# Shaping a nanobody interface against a bacterial ABM domain-containing protein

The target, a bacterial ABM domain-containing protein: MKPITMIVINWVKPGCEVEYRRWAEPVLDAMRHEPTFISTILHQDDEDSTRFMLYETWADRNDFFDIQMKKSYRLEYERILPGLLRAPREITFFEALRADFNFYT

The starting nanobody (VHH): QWQLVESGGGLVQAGGSLRLSCTASGFTGPLFEFGWYRQTAGNEREWVAFINFVGGSSYADSVKGRFTISRDNAKNTVYLQMNSLKPEDTAVYYCAARSEYGFSRPHWGQGTPVTVSS

Co-folded model of the target and the binder:
């Protein structure tokens, strides 16, 4: 079992920000229940409201490519997403070496 | 060793059509995403069209309505149908693909030149 972290940049078309979140957030809601899910944080660029970044980590690289990318709840999102973007999304994969979290109290 | 081979470029008059193909071979596992890019001398590569593993597609504004991207997964081939060509479409066209291995970095073909004369 080999973890994988990814940084996903979505370059949303001006005026499509709300629609992007309407499509993305149900996928996030579903995927957090998957046995190999570890974390995701959805970010919006504070100087460019059309630029979104997902920082997400899964426990098993093979599971991610063989199973998670093919989940039925992702299919419609994947069909719609390119039309909401002004450029192809950027995805960069990293191997997680250390993770430290402090939750607000 | 993987390859991406573009074909179908050439010389065409304005208003004409060309169909580019890009065939992938030697990859381990499926190709998730394909794109077409183009480059003119002295400029950076410009995105043209994109298609993902479920057929979701998108286009740069400059080509929308004139160009159509499609894929044939059985042949590991992506196509760019270019209609109503204009002289400003003159460029070297590059195929890009993302595979399960090396997904962060697109794989690039060597390019196919397209010249649109007025």
């Amino acid at each position: 079992m080999k973890p994988i972290t990814m940084i996903v940049i979505n370059w949303v078309k001006p005026g499509c920000e709300v629609e992007y979140r309407r499509w993305a957030e149900p996928v996030l809601d579903a995927m957090r229940h998957e046995p190999t899910f570890i974390s995701t944080i959805l970010h919006q660029d504070d100087e460019d409201s059309t630029r979104f970044m997902l920082y997400e980590t899964w426990a098993d690289r093979n599971d991610f490519f063989d199973i998670q990318m093919k989940k039925s709840y992702r299919l419609e999102y994947e069909r719609i997403l390119p039309g909401l973007l002004r450029a192809p999304r950027e995805i960069t994969f990293f191997e997680a070496l250390r993770a430290d979290f402090n939750f607000y109290t | 060793q993987w390859q991406l081979v573009e074909s179908g470029g050439g010389l065409v008059q304005a208003g004409g059509s060309l169909r580019l193909s890009c065939t992938a071979s030697g990859f381990t596992g499926p190709l998730f995403e394909f794109g077409w890019y183009r480059q003119t001398a002295g400029n950076e590569r410009e995105w043209v069209a994109f298609i993902n593993f479920v057929g979701g597609s998108s286009y740069a504004d400059s080509v929308k309505g004139r160009f159509t991207i499609s894929r044939d997964n059985a042949k590991n081939t992506v196509y760019l149908q270019m209609n109503s060509l204009k002289p400003e479409d003159t460029a070297v066209y590059y195929c890009a693909a993302r595979s399960e291995y090396g997904f962060s970095r697109p794989h690039w073909g060597q390019g196919t030149p397209v010249t649109v004369s007025s």

The site covered a helical region of the target, including Phe65, Asp66, Met69, Glu78 and Pro82, a loop around Pro88 and Arg89, and a strand carrying Ile91 and Phe93. Numbering is sequential along each chain and follows no antibody scheme. All structures and changes in binding were computed, and none was measured in the lab.

In the starting design, the nanobody's CDR2 lay against target Glu78, Arg79 and Pro82, while framework Trp47 covered the target loop. In CDR1, Phe32 rested on target Phe65 and Met69, and Glu33 formed a salt bridge with target Arg89. CDR3 reached from target Phe65 to the strand. Every mutation below was in the nanobody.

## CDR2 and CDR3 against the helices

The first variant combined Val54Ala in CDR2 with Glu100His and Ser104Ile in CDR3, and computed binding fell sharply from the starting level. Val54 had leaned on target Glu78 and Arg79, Glu100 had contacted target Arg61 and Phe65, and Ser104 had hydrogen-bonded to the backbone of target Phe93. The variant could not be placed reliably. Lost packing and the missing serine hydroxyl were plausible causes, but could not be separated.

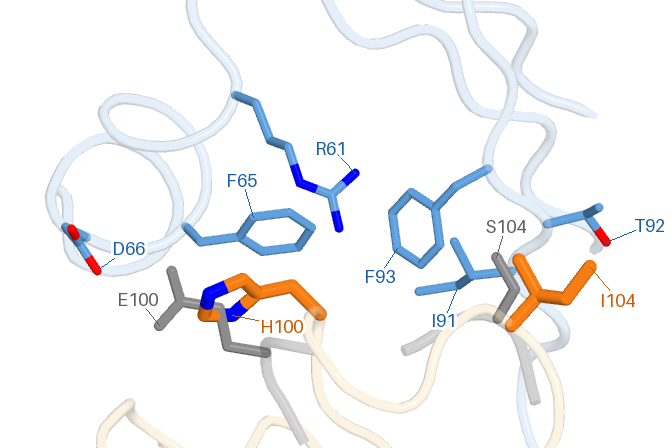
Glu100His and Ser104Ile near target Arg61, Phe65, Asp66 and Phe93, with old side chains in gray, new ones in orange and target residues in blue. Here and below, any dashes link polar atoms that lie close in one sampled model; the text goes by what most predictions agree on, which may be fewer bonds.

Asn52His, alone in CDR2, gave a far poorer predicted binder than the starting design. Asn52 had made a hydrogen bond to the backbone of target Glu78, and with histidine no dependable arrangement of the complex emerged. Bonds to a helix backbone leave little room for adjustment, so the bulkier ring probably could not reproduce the small amide's geometry.

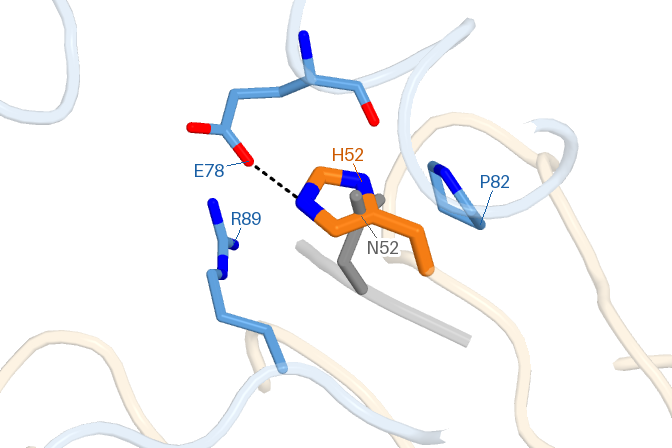
Asn52His beside target Glu78, Pro82 and Arg89.

With Phe53Tyr in CDR2 and Glu100Ile and Tyr101Arg in CDR3, computed binding went up. Tyr53 kept the ring contact with target Glu78, and also lay against target Met69 and hydrogen-bonded to its backbone. Ile100 stayed on target Phe65 without placing a negative charge near target Asp66. Where Tyr101 had only grazed target Arg61, Arg101 formed a salt bridge with Asp66, and its backbone took over the hydrogen bond to Arg61 from position 100.

Trading repulsion for attraction likely helped, although no mutation was tested alone. All three were carried forward in the best design so far.

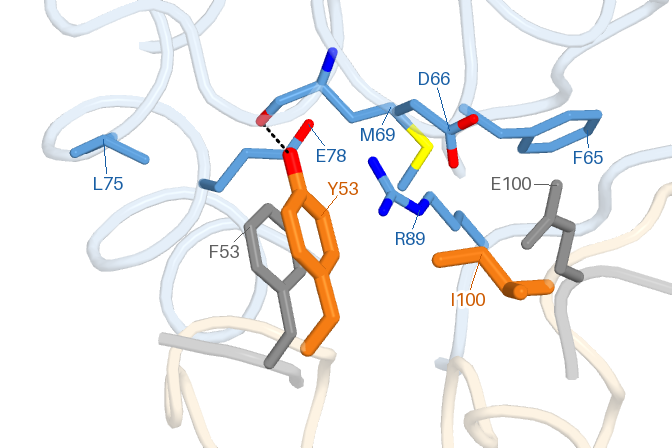
Glu100Ile and Phe53Tyr with target Phe65, Asp66, Met69 and Glu78.

## Around target Met69 and Glu78

Phe32Ile, Tyr53Ile and Ile100Val, one in each CDR, sent computed binding far down. Phe32 had by now been resting on target Met69 and Ile91, whereas Ile32 only brushed Met69. Ile53 held none of the tyrosine's contacts, while Val100 still met target Phe65. Nanobody Arg98 and Ser104 lost their hydrogen bonds to the target strand, though Ser58 gained one to the backbone of target Leu85. Removing two rings may have left Met69 poorly covered.

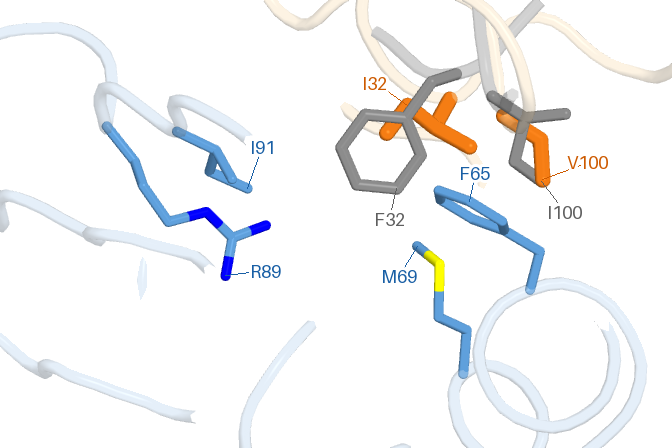
Ile100Val and Phe32Ile near target Phe65, Met69, Arg89 and Ile91.

Phe50Ile and Tyr53Arg in CDR2, with Gly102Tyr in CDR3, left predicted binding about level, and the best design so far stayed as it was. Ile50 kept target Pro88 but let go of Pro82, and neither Arg53 nor Tyr102 made a lasting contact. Nanobody Phe103 gained contact with target Ile91, but the Glu33 salt bridge, the Arg98 bond to the strand and the Ser104 contact with target Thr92 disappeared. The contacts did not explain why these losses cost so little.

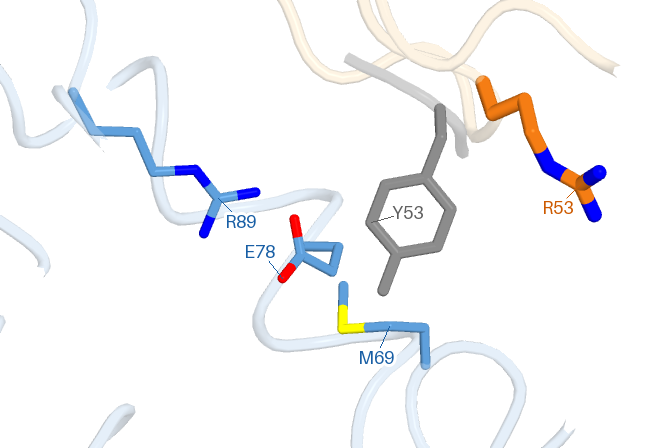
Tyr53Arg with target Met69, Glu78 and Arg89.

The variant carrying Phe32Val in CDR1 and Asn52Gln and Ser58Val in CDR2 was a much poorer predicted binder. Phe32 had covered target Met69 and Ile91, Asn52 had bonded to the backbone of target Glu78, and Ser58 had sat against target Pro82. The new complex was too uncertain to interpret. Glutamine retains the amide but holds it farther out, which may have spoiled the fit, though either valine could also have contributed.

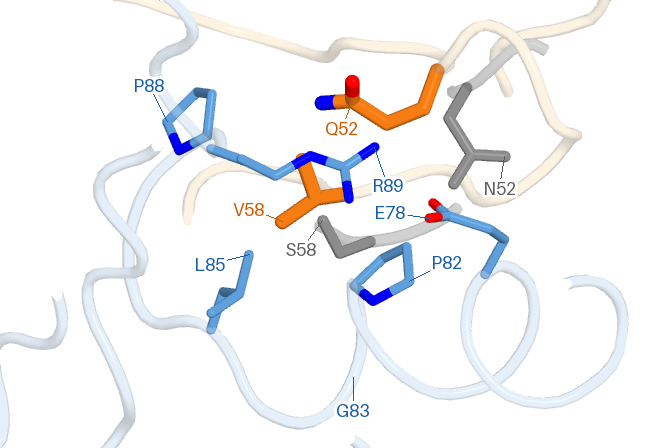
Ser58Val and Asn52Gln near target Glu78, Pro82, Gly83 and Leu85.

Tyr53His and Ser58Asp in CDR2, together with Arg98Gln in CDR3, lowered computed binding steeply. The original residues had engaged target Met69 and Glu78, Pro82, and the backbone of Ile91, respectively. No trustworthy placement was found for their replacements. An aspartate close to backbone carbonyls near the end of a helix could have been unfavorable, but that remained a guess.

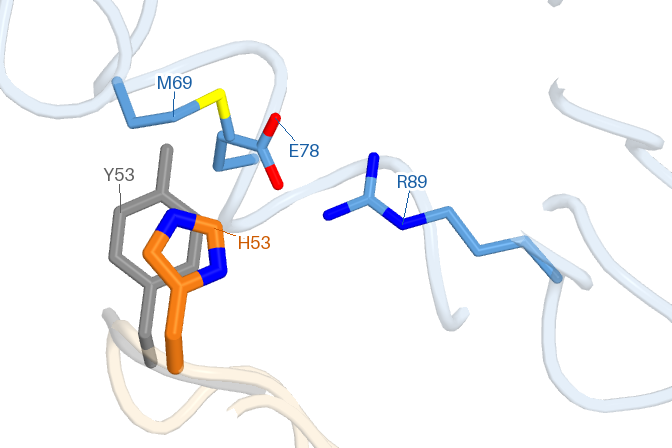
Tyr53His beside target Met69, Glu78 and Arg89.

Combining Tyr53Val, Val54Ile and Arg98Tyr also produced a far poorer predicted binder. Valine lacked the ring and hydroxyl that Tyr53 had presented to target Met69. Isoleucine added bulk where Val54 had fitted against target Glu78 and Arg79, and tyrosine replaced the flexible arginine that had reached the target strand. With the variant's position unresolved, none of these could be singled out.

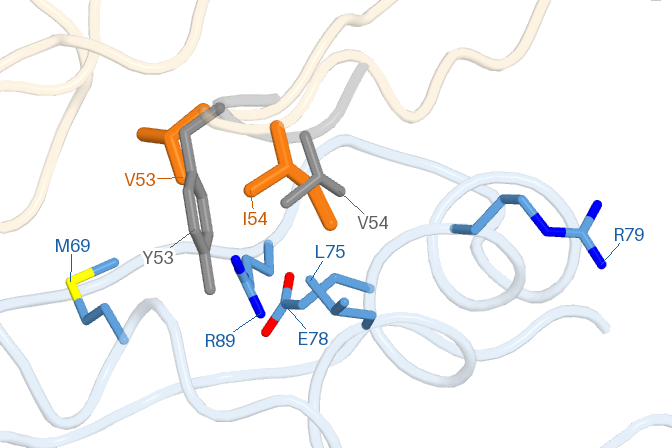
Val54Ile and Tyr53Val with target Met69, Leu75, Glu78 and Arg79.

## The patches at target Phe65 and Pro82

Ile100Trp in CDR3 made little difference to computed binding and was not kept. Tryptophan lay against target Phe65, just as isoleucine had. This suggested that the position had room for a large hydrophobic side chain but gained nothing from the added surface.

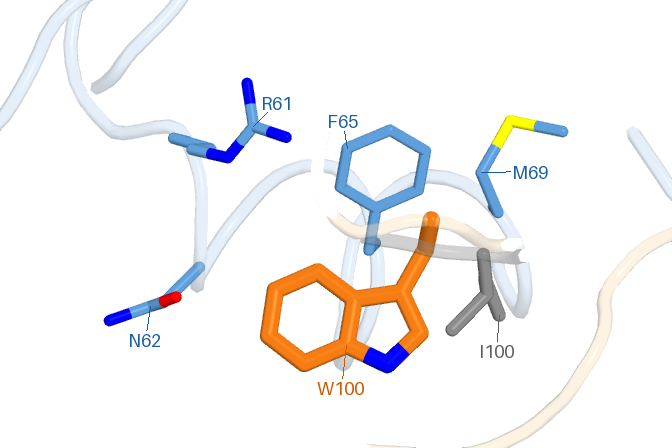
Ile100Trp near target Arg61, Asn62, Phe65 and Met69.

Ser58Gly in CDR2, with Ile100Leu and Phe103Ser in CDR3, made a better predicted binder. Gly58 only skimmed target Pro82 and Gly83, and Leu100 settled on target Met69 instead of Phe65. Phe103 had been in marginal contact with target Phe93, and Ser103 had no regular partner. Nanobody Arg98 shifted its hydrogen bond from the backbone of target Ile91 to that of Arg89, bringing like charges close, while Ser104 lost its hold on the strand.

These contacts offered no clear reason for the gain, although smaller side chains may have let the loops settle differently. The variant became the best design so far, with all three mutations retained.

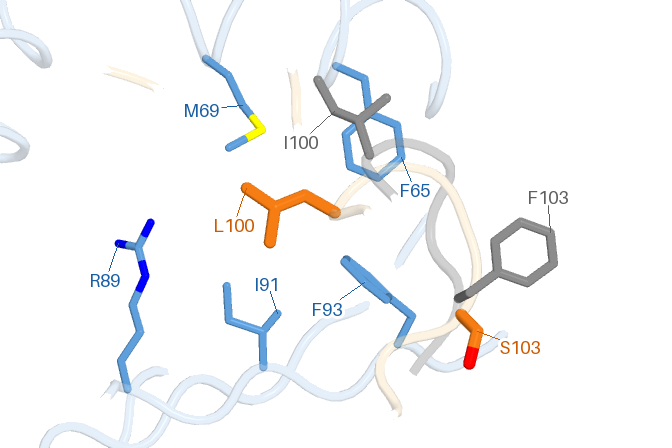
Ile100Leu and Phe103Ser with target Phe65, Met69, Ile91 and Phe93.

After Ser57Ala in CDR2, computed binding was essentially unchanged, so serine stayed. Ser57 had lightly touched target Arg79, Pro82 and Gly83, and alanine still brushed the latter two. The hydroxyl apparently contributed little at this edge of the interface.

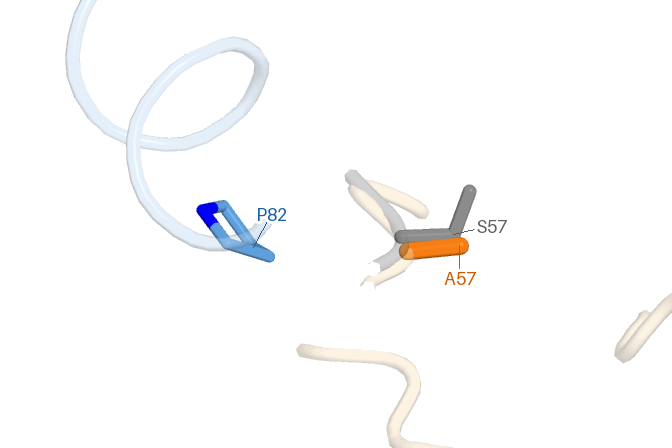
Ser57Ala beside target Pro82.

## The helical surface from target Asn62 to Arg79

Val54Leu in CDR2, with Arg98Leu and Arg101Phe in CDR3, caused a large drop in computed binding. Leu54 contacted target Leu75 and Glu78 but gave up the packing and backbone hydrogen bond that Val54 had made with Arg79. Leu98 lost the bond to target Arg89. Phe101 rested on target Arg61 and Phe65, without arginine's salt bridge to Asp66 or its hydrogen bonds to Arg61 and Asn62. Hydrophobic contact seemed a poor substitute for this polar network.

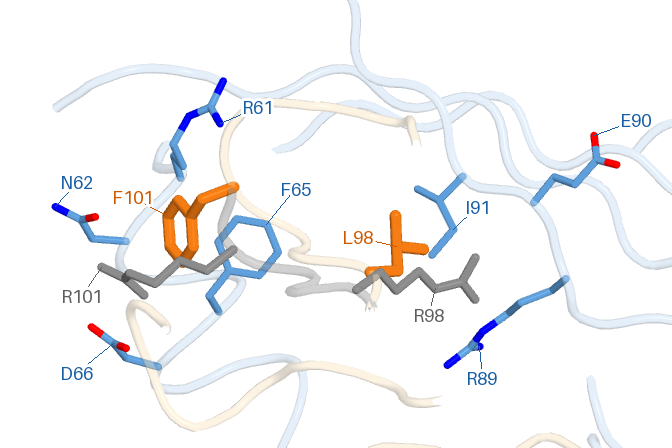
Arg101Phe and Arg98Leu near target Arg61, Asn62, Phe65, Asp66 and Arg89.

Leu31Ile in CDR1, Tyr53Gln in CDR2 and Arg101Ser in CDR3 yielded a much poorer predicted binder. Leu31 had lain across target Phe65 and Met69, and Tyr53 across Met69 and Glu78, but neither replacement stayed in contact. Ser101 barely reached target Arg61 and offered no charge for Asp66. Nanobody Ser104 regained target Thr92, apparently too little to offset losses in all three loops.

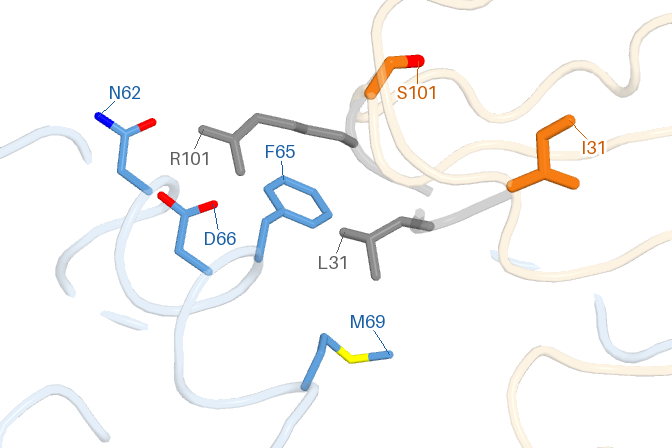
Arg101Ser and Leu31Ile with target Asn62, Phe65, Asp66 and Met69.

With Leu31Asn, Tyr53Phe and Val54Ser, computed binding again went down sharply. Asn31 lost contact with target Phe65 and Met69, and Ser54 only grazed target Glu78 and Arg79. Phe53 preserved the ring contacts but could not hydrogen-bond to the Met69 backbone. The loss could have come from that missing hydroxyl, from making two hydrophobic side chains polar, or from both.

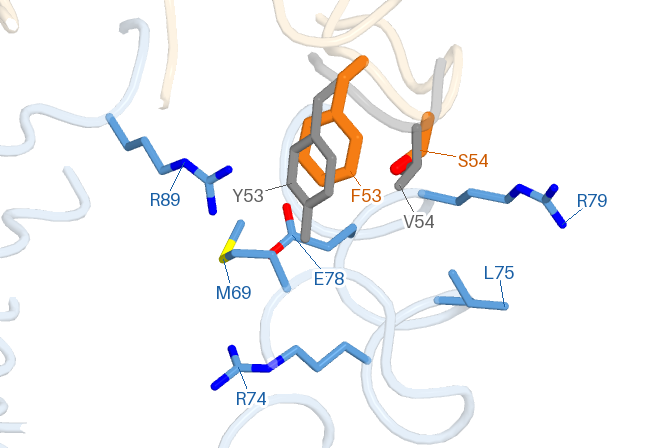
Tyr53Phe and Val54Ser near target Met69, Leu75, Glu78 and Arg79.

## Behind and along the contact surface

Phe34Tyr, a single mutation in CDR1, raised computed binding and was kept in the best design so far. Neither residue made a sustained contact with the target, but other positions gained some. Nanobody Asn52 now leaned on target Pro82, Ser57 formed a backbone-to-backbone hydrogen bond with target Gly83, and Ser104 bonded to the backbone of target Ile91. The effect was presumably indirect, perhaps through a change in how the loops were supported.

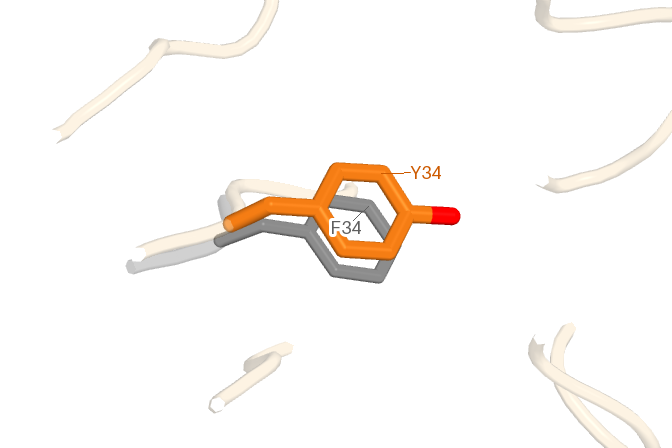
Phe34Tyr, with no target residue close enough to be drawn.

Val54Glu and Gly58Leu in CDR2, plus Leu100Ala in CDR3, made a far poorer predicted binder. Val54 had rested on target Glu78 and Arg79, while Gly58 and Leu100 had made only glancing contacts. The variant had no reliable bound arrangement, so repulsion from target Glu78 and crowding near target Pro82 were only possible explanations.

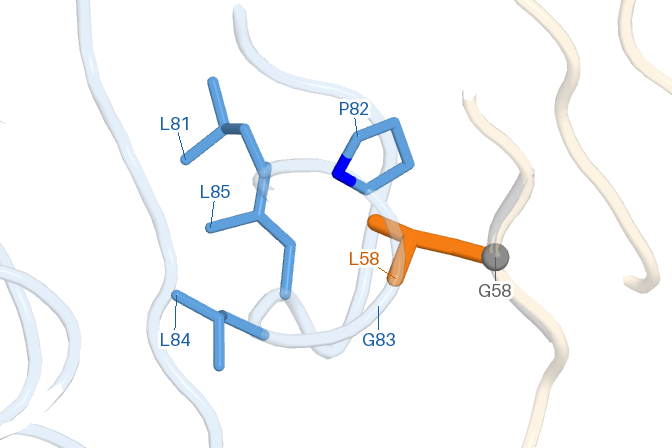
Gly58Leu, with the variant laid onto the earlier design's pose, near target Leu81, Pro82, Gly83 and Leu85.

## What this target wants from a binder

The best design overall carried Phe34Tyr, Phe53Tyr, Ser58Gly, Glu100Leu, Tyr101Arg and Phe103Ser. It was a far better predicted binder than the starting nanobody, with a confidently modelled interface.

Its sequence: QWQLVESGGGLVQAGGSLRLSCTASGFTGPLFEYGWYRQTAGNEREWVAFINYVGGSGYADSVKGRFTISRDNAKNTVYLQMNSLKPEDTAVYYCAARSLRGSSRPHWGQGTPVTVSS

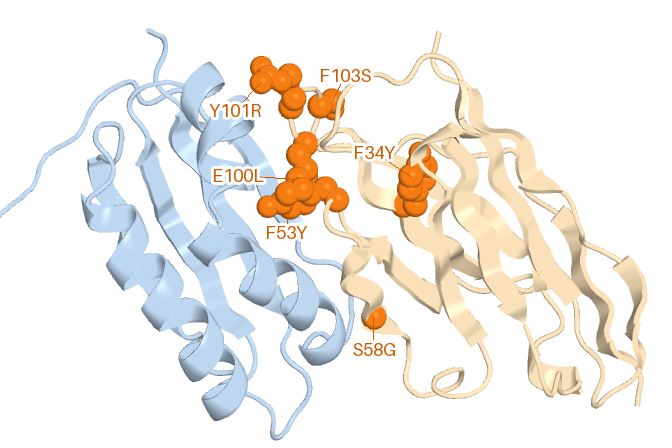
The whole final complex, with the target in pale blue, the nanobody in pale orange and side chains that differ from the start as orange spheres.

The predictions favored hydrophobic cover over the target's exposed nonpolar residues. Nanobody Leu31 lay on target Phe65, Tyr53 on Met69, Phe50 on Pro82 and Pro88, and Trp47 on the loop from Arg86 to Pro88. At nanobody position 100, isoleucine, tryptophan and leucine all appeared in designs that fared well, whereas the smaller valine and alanine appeared only in poor combinations.

Matching charges and hydrogen bonds to the target backbone completed the favored interface. Nanobody Arg101 paired with target Asp66, Glu33 with target Arg89, and Asp61 with target Lys13. Nanobody Asn52, Tyr53, Ser57, Arg98 and Ser104 all bonded to the target backbone. The clearest single-mutation evidence supported asparagine at 52 and, away from the contact surface, tyrosine at 34. Tyr53 looked useful but not indispensable, since one variant lost it without a drop in computed binding.

The predictions argued against enlarging nanobody Asn52. More tentatively, because these mutations came in groups, they also argued against replacing Leu31, Phe32 or Val54, removing Arg98 or Arg101, putting anything larger than serine at position 58, and placing an acidic side chain beside target Asp66.